The target is an HRDC domain-containing protein from Pseudomonadota.

Target sequence: MLRAIAAAPPRRKSRLAPSSGGVHDDEDPLFLALRAWRRETATEKGVPAYVILHDVTLREIAARRPATLDELGEISGLGTKKLEAYGEAVLEVVAEG

Starting nanobody, numbered sequentially rather than by an antibody scheme: EVQLVESGGGLVQPGGSLRLSCAASGFTVEDAFLSWVRQAPGKGLEWIGRIFAVLPPIYNPSLKSLVTISRDNSKNTLYLQMNSLRAEDTATYYCARANPFFPLSSRSPLSGLAYWGQGTTVTVSS

Computed backbone of the complex, before any changes:
């Protein structure tokens, strides 16, 4: 069986010094999973991570846990094009978290 | 250059245990949706479970009591622990990675799997 081959994704740096702000990134498993999904997607598309979705958008997704495209579309930073491109994948990540 | 190589298969007696490994290259296992899938002789593919990022693994409900999925990020390796094995667990076992470009489907956990290993064969027999 033939398989697709993709370039290796860049490795994530250590998180030895976590943020001191309100909700901490390393304490929200769904936010961390959404960042992991964004990183893989950005690597596959050959673009910087922020072109996919910004951190503030991912934090709101993690907080609100949308279950449908309509609910996801209510979140700032997800316009029609991004909802069409990423909406189903994001909902799948939310459903696992 | 995504590659997945399963190992650890072989002959095991009923009631025994076995741990399968899936060595990954070309990507970081922590960042990917990774599944175990099996195919018994003459049968279709059966999804076993999936692991992604820091989230706990999810399992096929009919297999949940039999298996545990884990990952060692420092070795870039995925594992499947199987316990209390029976003859019906005889199968070729595959690890597979989803492609994040295509929509993941919660309706069919097999539909998004784009990169597959060669498989490792487990035979459960007296």
């Amino acid at each position: 069986m033939l398989r697709a081959i993709a370039a290796a994704p860049p490795r994530r740096k250590s998180r030895l010094a976590p943020s001191s702000g309100g909700v901490h990134d390393d304490e929200d498993p769904l936010f961390l999973a959404l960042r992991a999904w964004r990183r893989e997607t950005a690597t596959e598309k050959g673009v910087p991570a922020y072109v996919i979705l910004h951190d503030v958008t991912l934090r709101e997704i993690a907080a609100r846990r949308p279950a449908t495209l309509d609910e996801l579309g209510e979140i700032s930073g997800l316009g029609t094009k991004k909802l069409e491109a990423y909406g189903e994948a994001v909902l799948e990540v939310v459903a696992e978290g | 250059e995504v590659q997945l190589v399963e190992s650890g298969g072989g002959l095991v007696q009923p009631g025994g245990s076995l741990r399968l490994s899936c060595a990954a290259s070309g990507f970081t296992v922590e960042d990917a949706f990774l599944s175990w899938v099996r195919q018994a002789p003459g049968k279709g593919l059966e999804w076993i479970g999936r692991i992604f990022a820091v989230l706990p693994p999810i399992y096929n409900p009919s297999l949940k009591s039999l298996v545990t999925i884990s990952r060692d990020n420092s070795k870039n390796t995925l594992y499947l622990q199987m316990n209390s094995l029976r003859a019906e667990d005889t199968a070729t076992y595959y690890c597979a990675r989803a492609n994040p470009f295509f929509p993941l489907s919660s309706r069919s956990p097999l539909s998004g799997l784009a990169y597959w290993g060669q498989g490792t064969t487990v035979t459960v027999s007296s």

All structures and binding outcomes described here were computed, not measured.

## Variant 1

R50I+F52Y+A53L scored below the starting design, the first baseline. In the binder's CDR2 loop, Arg50 had formed salt bridges with target Glu92 and Glu96. Phe52 had rested against target Ala33, Ala36, Trp37 and Val93, and Ala53 against target Ala33. The variant could not be placed reliably, so lost charge pairing and crowding by larger side chains were only possible explanations.

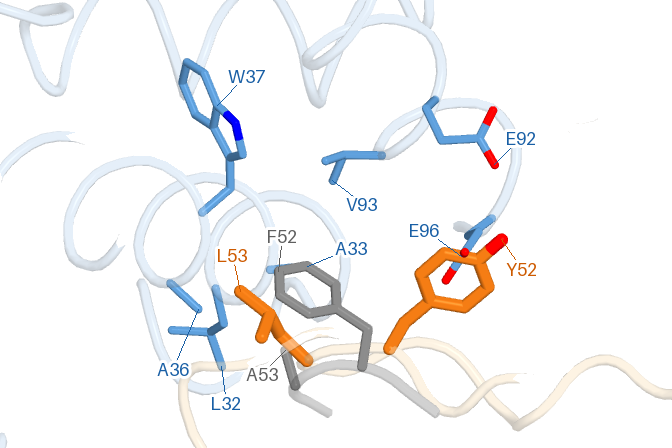
F52Y+A53L is overlaid on the earlier pose near target Ala33, Trp37 and Val93, with old side chains gray, new ones orange and target residues blue. Throughout, dashed lines are the polar contacts of just the one model drawn; the discussion ignores those that don't recur across predictions.

## Variant 2

F101N also scored below the baseline. Phe101, in the binder's CDR3, had leaned on target Glu44 and Lys45. No dependable pose emerged with asparagine, which, being small and polar, probably covered the carbon stems of those side chains less well.

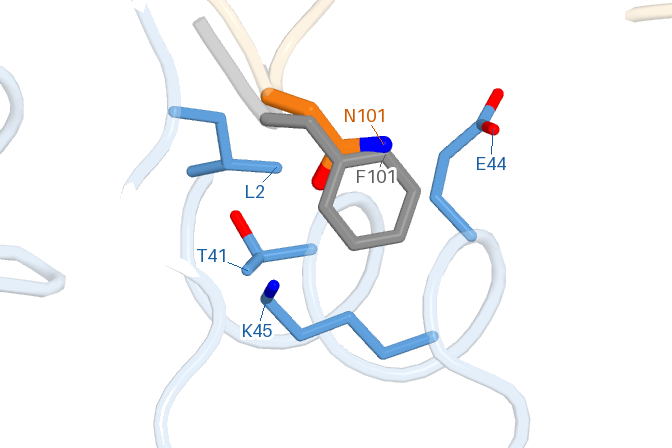
F101N is shown with target Thr41, Glu44 and Lys45.

## Variant 3

With F52G+V54G+F101L, the design scored below the baseline. The glycines removed the binder's Phe52 ring and the Val54 side chain, which had touched target Pro29 and Leu32. Losing that nonpolar surface was a plausible cause, but the pose was uncertain and the leucine's effect could not be separated.

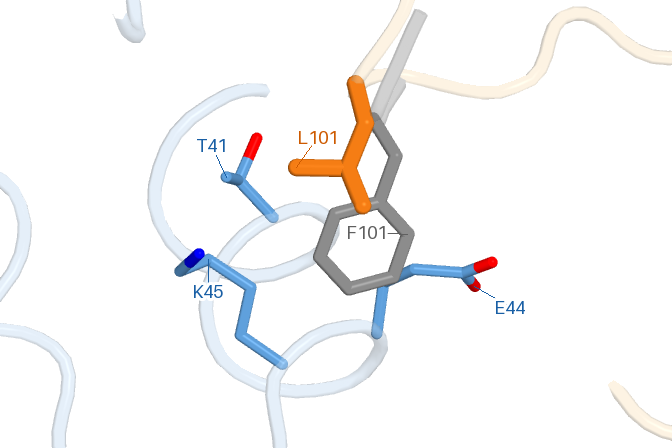
F101L appears beside target Thr41, Glu44 and Lys45.

## Variant 4

The CDR1 mutation F33K came in below the baseline. Binder Phe33 had covered target Val93, a hydrophobic residue that offers nothing to lysine's charged tip. That mismatch may have mattered, though there was no trustworthy pose to check.

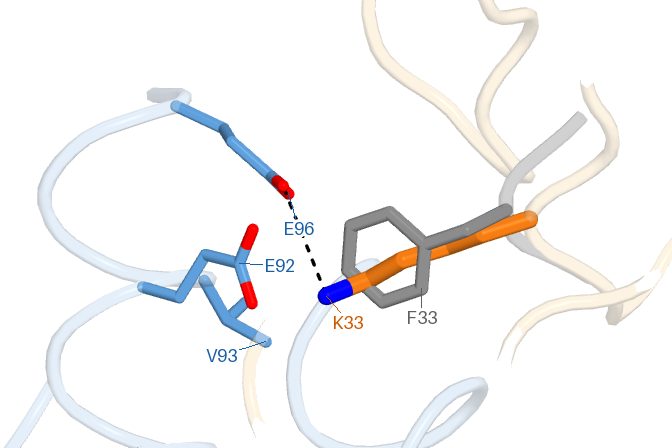
F33K is drawn with target Glu92, Val93 and Glu96.

## Variant 5

R97D scored below the baseline, which remained the starting design. Arg97 in the binder's CDR3 had paired with target Glu40 and Glu44. The variant's placement was unresolved, but an aspartate facing those glutamates would be expected to turn attraction into repulsion.

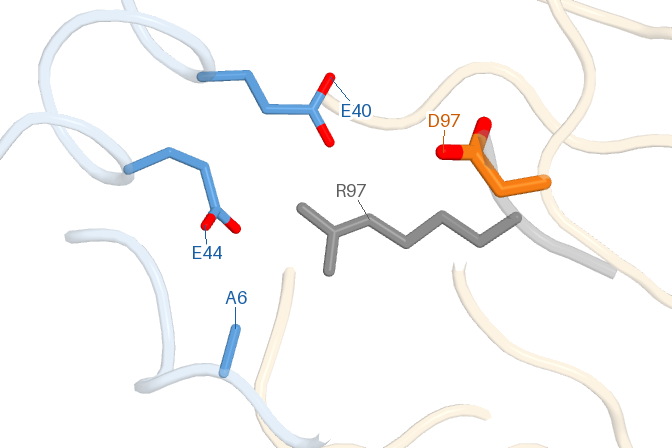
R97D is overlaid on the earlier pose near target Glu40 and Glu44.

## Variant 6

I58R scored far above the baseline and was carried forward. In CDR2, Ile58 had simply lain against target Glu96. Arginine kept that contact, formed a salt bridge with it and hydrogen-bonded to the backbone of target Ala95 and Glu96. Binder Arg50 also settled against Glu96. A long, positive hydrogen-bond donor probably suited this acidic helix end, since a helix's last turn typically leaves backbone carbonyls free.

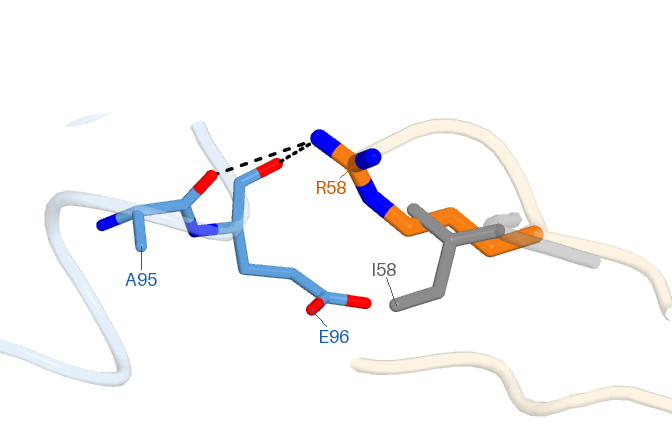
I58R is shown with target Ala95 and Glu96.

## Variant 7

F33W+R58K+F101L scored above the baseline and replaced it. Binder Trp33 kept phenylalanine's contacts with target Val93 and Glu96, and its larger ring also reached Glu92. Lys58 still touched target Glu96 and bonded to its backbone, but lost the salt bridge and the bond to Ala95. Leu101 retained target Lys45 and Tyr86 while giving up Thr41 and Glu44. Elsewhere, binder Asp31 gained contact with target Glu40.

Tryptophan's wider coverage may have outweighed the losses, but none of these mutations was tested alone.

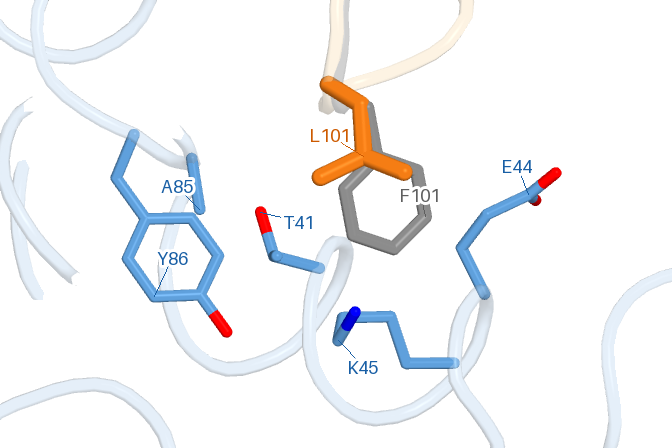
F101L is shown near target Thr41, Glu44, Lys45 and Tyr86, with the old binder laid onto the new pose.

## Variant 8

P100A scored below the new baseline. In CDR3, Pro100 had nestled against target Glu40, Thr41 and Glu44, with a backbone hydrogen bond to target Trp37. Alanine kept all but the Glu44 contact. Binder Tyr115 also lost its hydrogen bond to Glu44, and binder Asp31 its contact with Glu40, suggesting that the smaller residue loosened the surrounding fit.

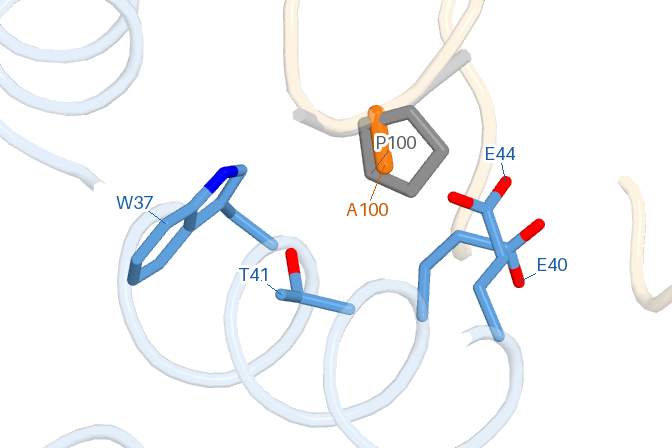
P100A appears among target Trp37, Glu40, Thr41 and Glu44.

## Variant 9

A114I scored about level with the baseline and was not kept. Neither side chain at this CDR3 position made lasting contact with the target, so the added hydrophobic bulk apparently had nothing to cover. Binder Asp31 again lost its contact with target Glu40, here without evident cost.

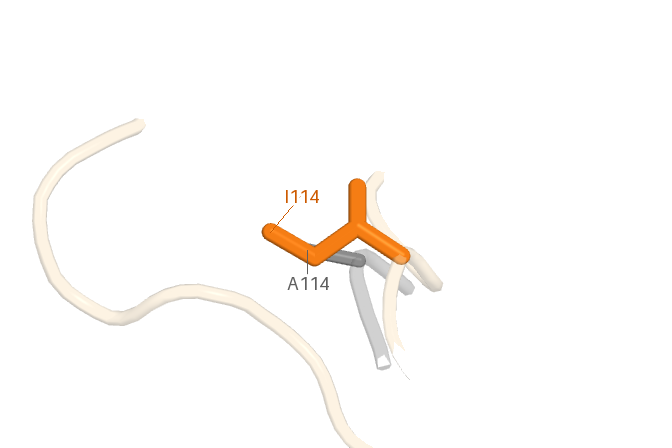
A114I is shown with no target residue close enough to draw.

## Variant 10

L104P scored above the baseline and was adopted. Leu104 in CDR3 had rested on target Glu92. Proline only grazed that residue, but the neighbouring binder Pro103 now lay against it. Because proline restricts the backbone, the gain may have come from a better-set loop rather than from its own contacts.

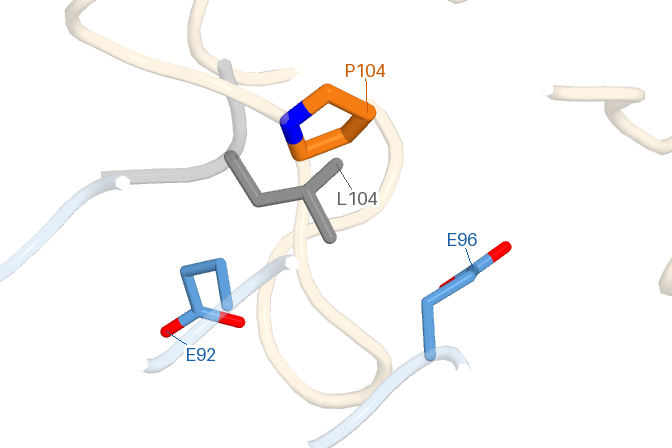
L104P is drawn beside target Glu92 and Glu96.

## Variant 11

D31R+K58R+P104L fell far below the baseline, and the pose shifted. Asp31 in CDR1 had formed a salt bridge with target Arg39, despite lying near the like-charged Glu40. Arg31 instead put positive charge beside Arg39. Binder Arg58 regained its salt bridge with target Glu96, while Leu104 only brushed target Glu92. Repulsion was a likely contributor, although the variant also undid the favorable proline mutation.

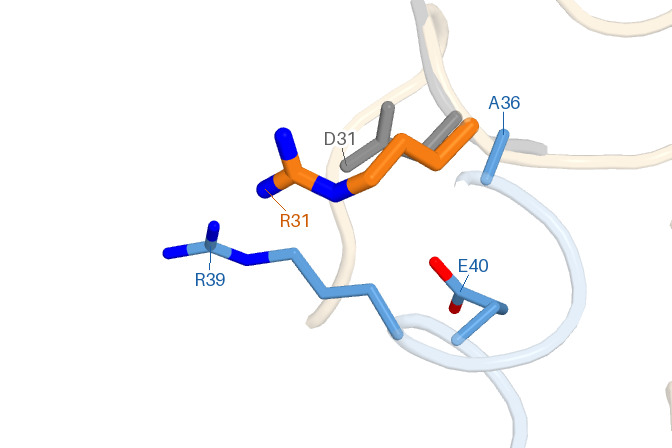
D31R is shown with target Ala36, Arg39 and Glu40.

## Variant 12

P100A, now tried alongside Pro104, scored about the same as the baseline, and Pro100 stayed. Alanine again lost the packing against target Glu44, but this time its backbone hydrogen-bonded to Glu44 as well as Trp37. Binder Asp31 lost contact with target Ala36, while Tyr115 kept its bond. The bonds to Glu44 may have compensated, making this mutation's cost depend on the rest of the loop.

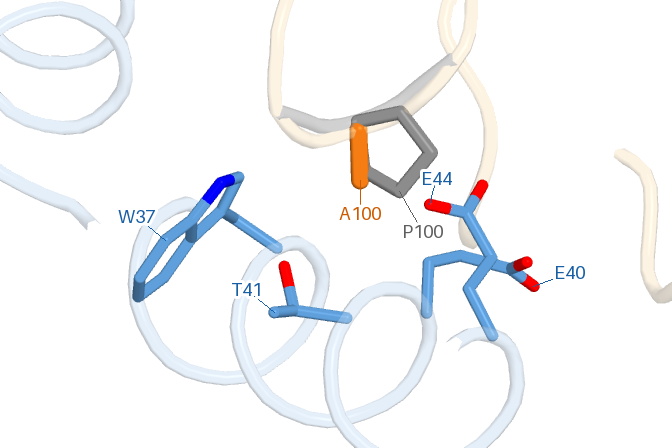
P100A is drawn with target Trp37, Glu40, Thr41 and Glu44.

## Variant 13

L55V left the design roughly level with the baseline and was set aside. Leu55 in CDR2 had spanned target Pro29, Ala33, Glu96 and Gly97. The shorter valine reached only Glu96 and Gly97, suggesting that leucine's extra reach contributed little.

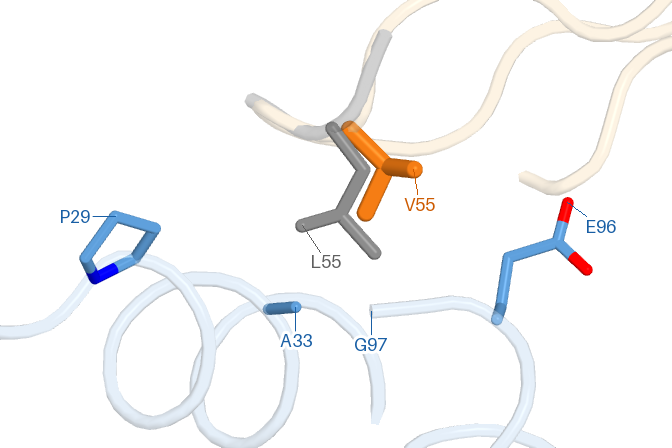
L55V appears with target Pro29, Ala33, Glu96 and Gly97.

## Variant 14

F52A+V54G+A98S scored far below the baseline. Binder Phe52 had covered target Ala33, Trp37 and Val93, whereas alanine merely skimmed Glu96. Gly54 kept only a trace of valine's contact with target Pro29 and none with Leu32. Position 98 in CDR3 had no steady contact before or after. The pose moved and binder Ala53 left target Ala33, consistent with CDR2 losing its hydrophobic footing.

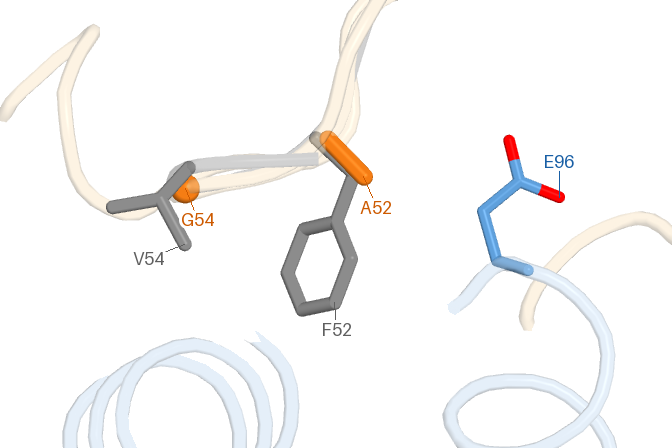
F52A+V54G is shown near target Glu96, with the old binder laid onto the new pose.

## Variant 15

D31P+A32T+K58Q scored below the baseline. Binder Pro31 still touched target Ala36 and Glu40 but lost the salt bridge to Arg39. Thr32 made fuller contact with target Glu40 than alanine had. Gln58 stayed against target Glu96 without lysine's backbone hydrogen bond. The added packing apparently did not repay the polar losses, though their separate costs were unknown.

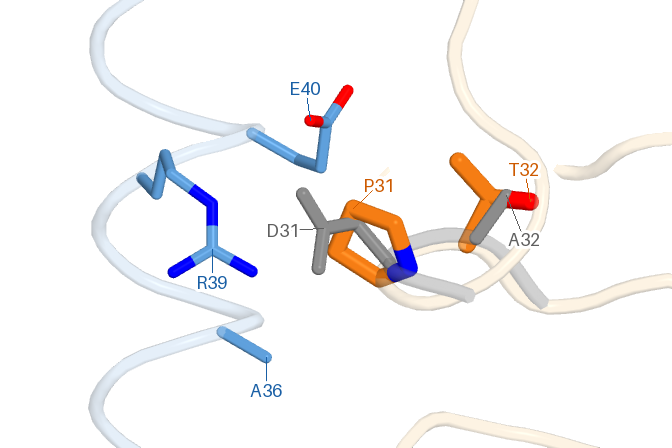
D31P+A32T is shown near target Ala36, Arg39 and Glu40, with the old binder laid onto the new pose.

## Variant 16

F52G on its own scored far below the baseline. Glycine kept none of the ring's contacts with target Ala33, Trp37 and Val93. The binder shifted, and its Val54 replaced its Ala53 against target Ala33. This isolated the importance of Phe52, probably as an anchor on the nonpolar patch, and suggested that its loss contributed to the results of variants 3 and 14.

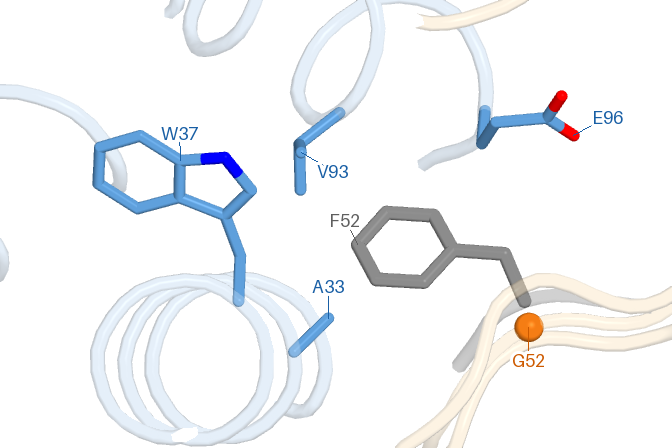
F52G is drawn with target Ala33, Trp37, Val93 and Glu96.

## Variant 17

V54A+S106R+R107S scored on a par with the baseline and was not retained. Binder Ala54 still met target Pro29 and Leu32, so a methyl group seemed sufficient there. In CDR3, Arg106 gained only a glancing contact with target Ala95, and position 107 had no steady contact in either form.

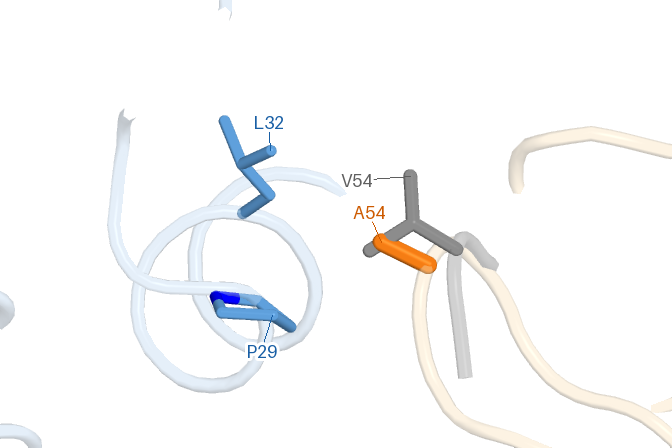
V54A appears beside target Pro29 and Leu32.

## Variant 18

Y115L scored about even with the baseline, which stayed in place. Tyr115 in CDR3 had hydrogen-bonded to target Glu44, while leucine made no lasting contact. Binder Asp31 also parted from target Ala36, and binder Leu101 from target Thr41. The contacts did not explain why these losses were tolerated.

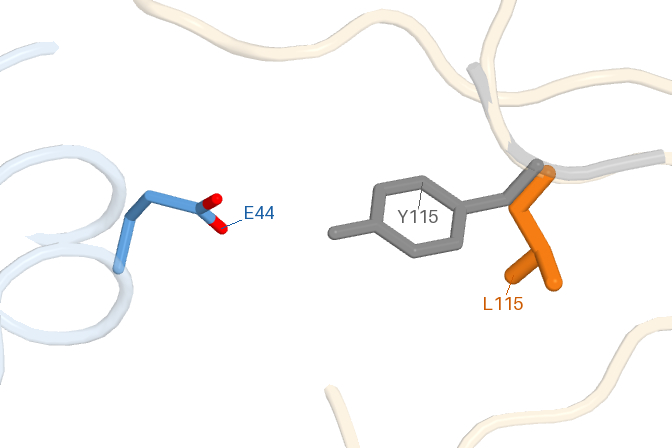
Y115L is shown with target Glu44.

## What the predictions favor

The best design was variant 10, which carried F33W+I58K+F101L+L104P relative to the start. It scored far above the starting design, with a confidently predicted interface.

Final sequence: EVQLVESGGGLVQPGGSLRLSCAASGFTVEDAWLSWVRQAPGKGLEWIGRIFAVLPPKYNPSLKSLVTISRDNSKNTLYLQMNSLRAEDTATYYCARANPLFPPSSRSPLSGLAYWGQGTTVTVSS

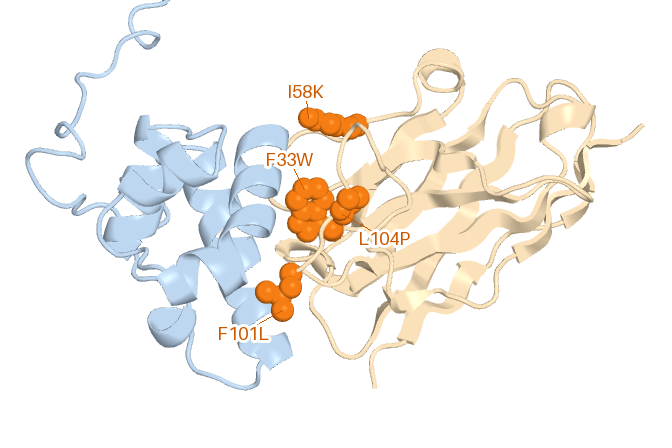
The final complex is shown with the target pale blue, the binder pale orange and side chains that differ from the start as orange spheres.

The predictions favor a binder that covers the target's nonpolar patch and complements the charges around it. The clearest requirement is binder Phe52 against target Ala33, Trp37 and Val93, while smaller nonpolar residues appear adequate at binder positions 54 and 55. Position 58 favors a long, positive hydrogen-bond donor at target Glu96: arginine gave a large gain alone, and lysine served in combination.

Charge matching also favors binder Arg97 near target Glu40 and, on evidence from combined mutations, Asp31 near target Arg39 and Arg50 near target Glu96. Elsewhere on the binder, the predictions favor an aromatic ring at 33, a hydrophobic side chain at 101 and proline at 104, with proline the safer choice at 100. They disfavor stripping the ring from 52, reversing the charge at 31 or 97, and placing lysine at 33 or asparagine at 101.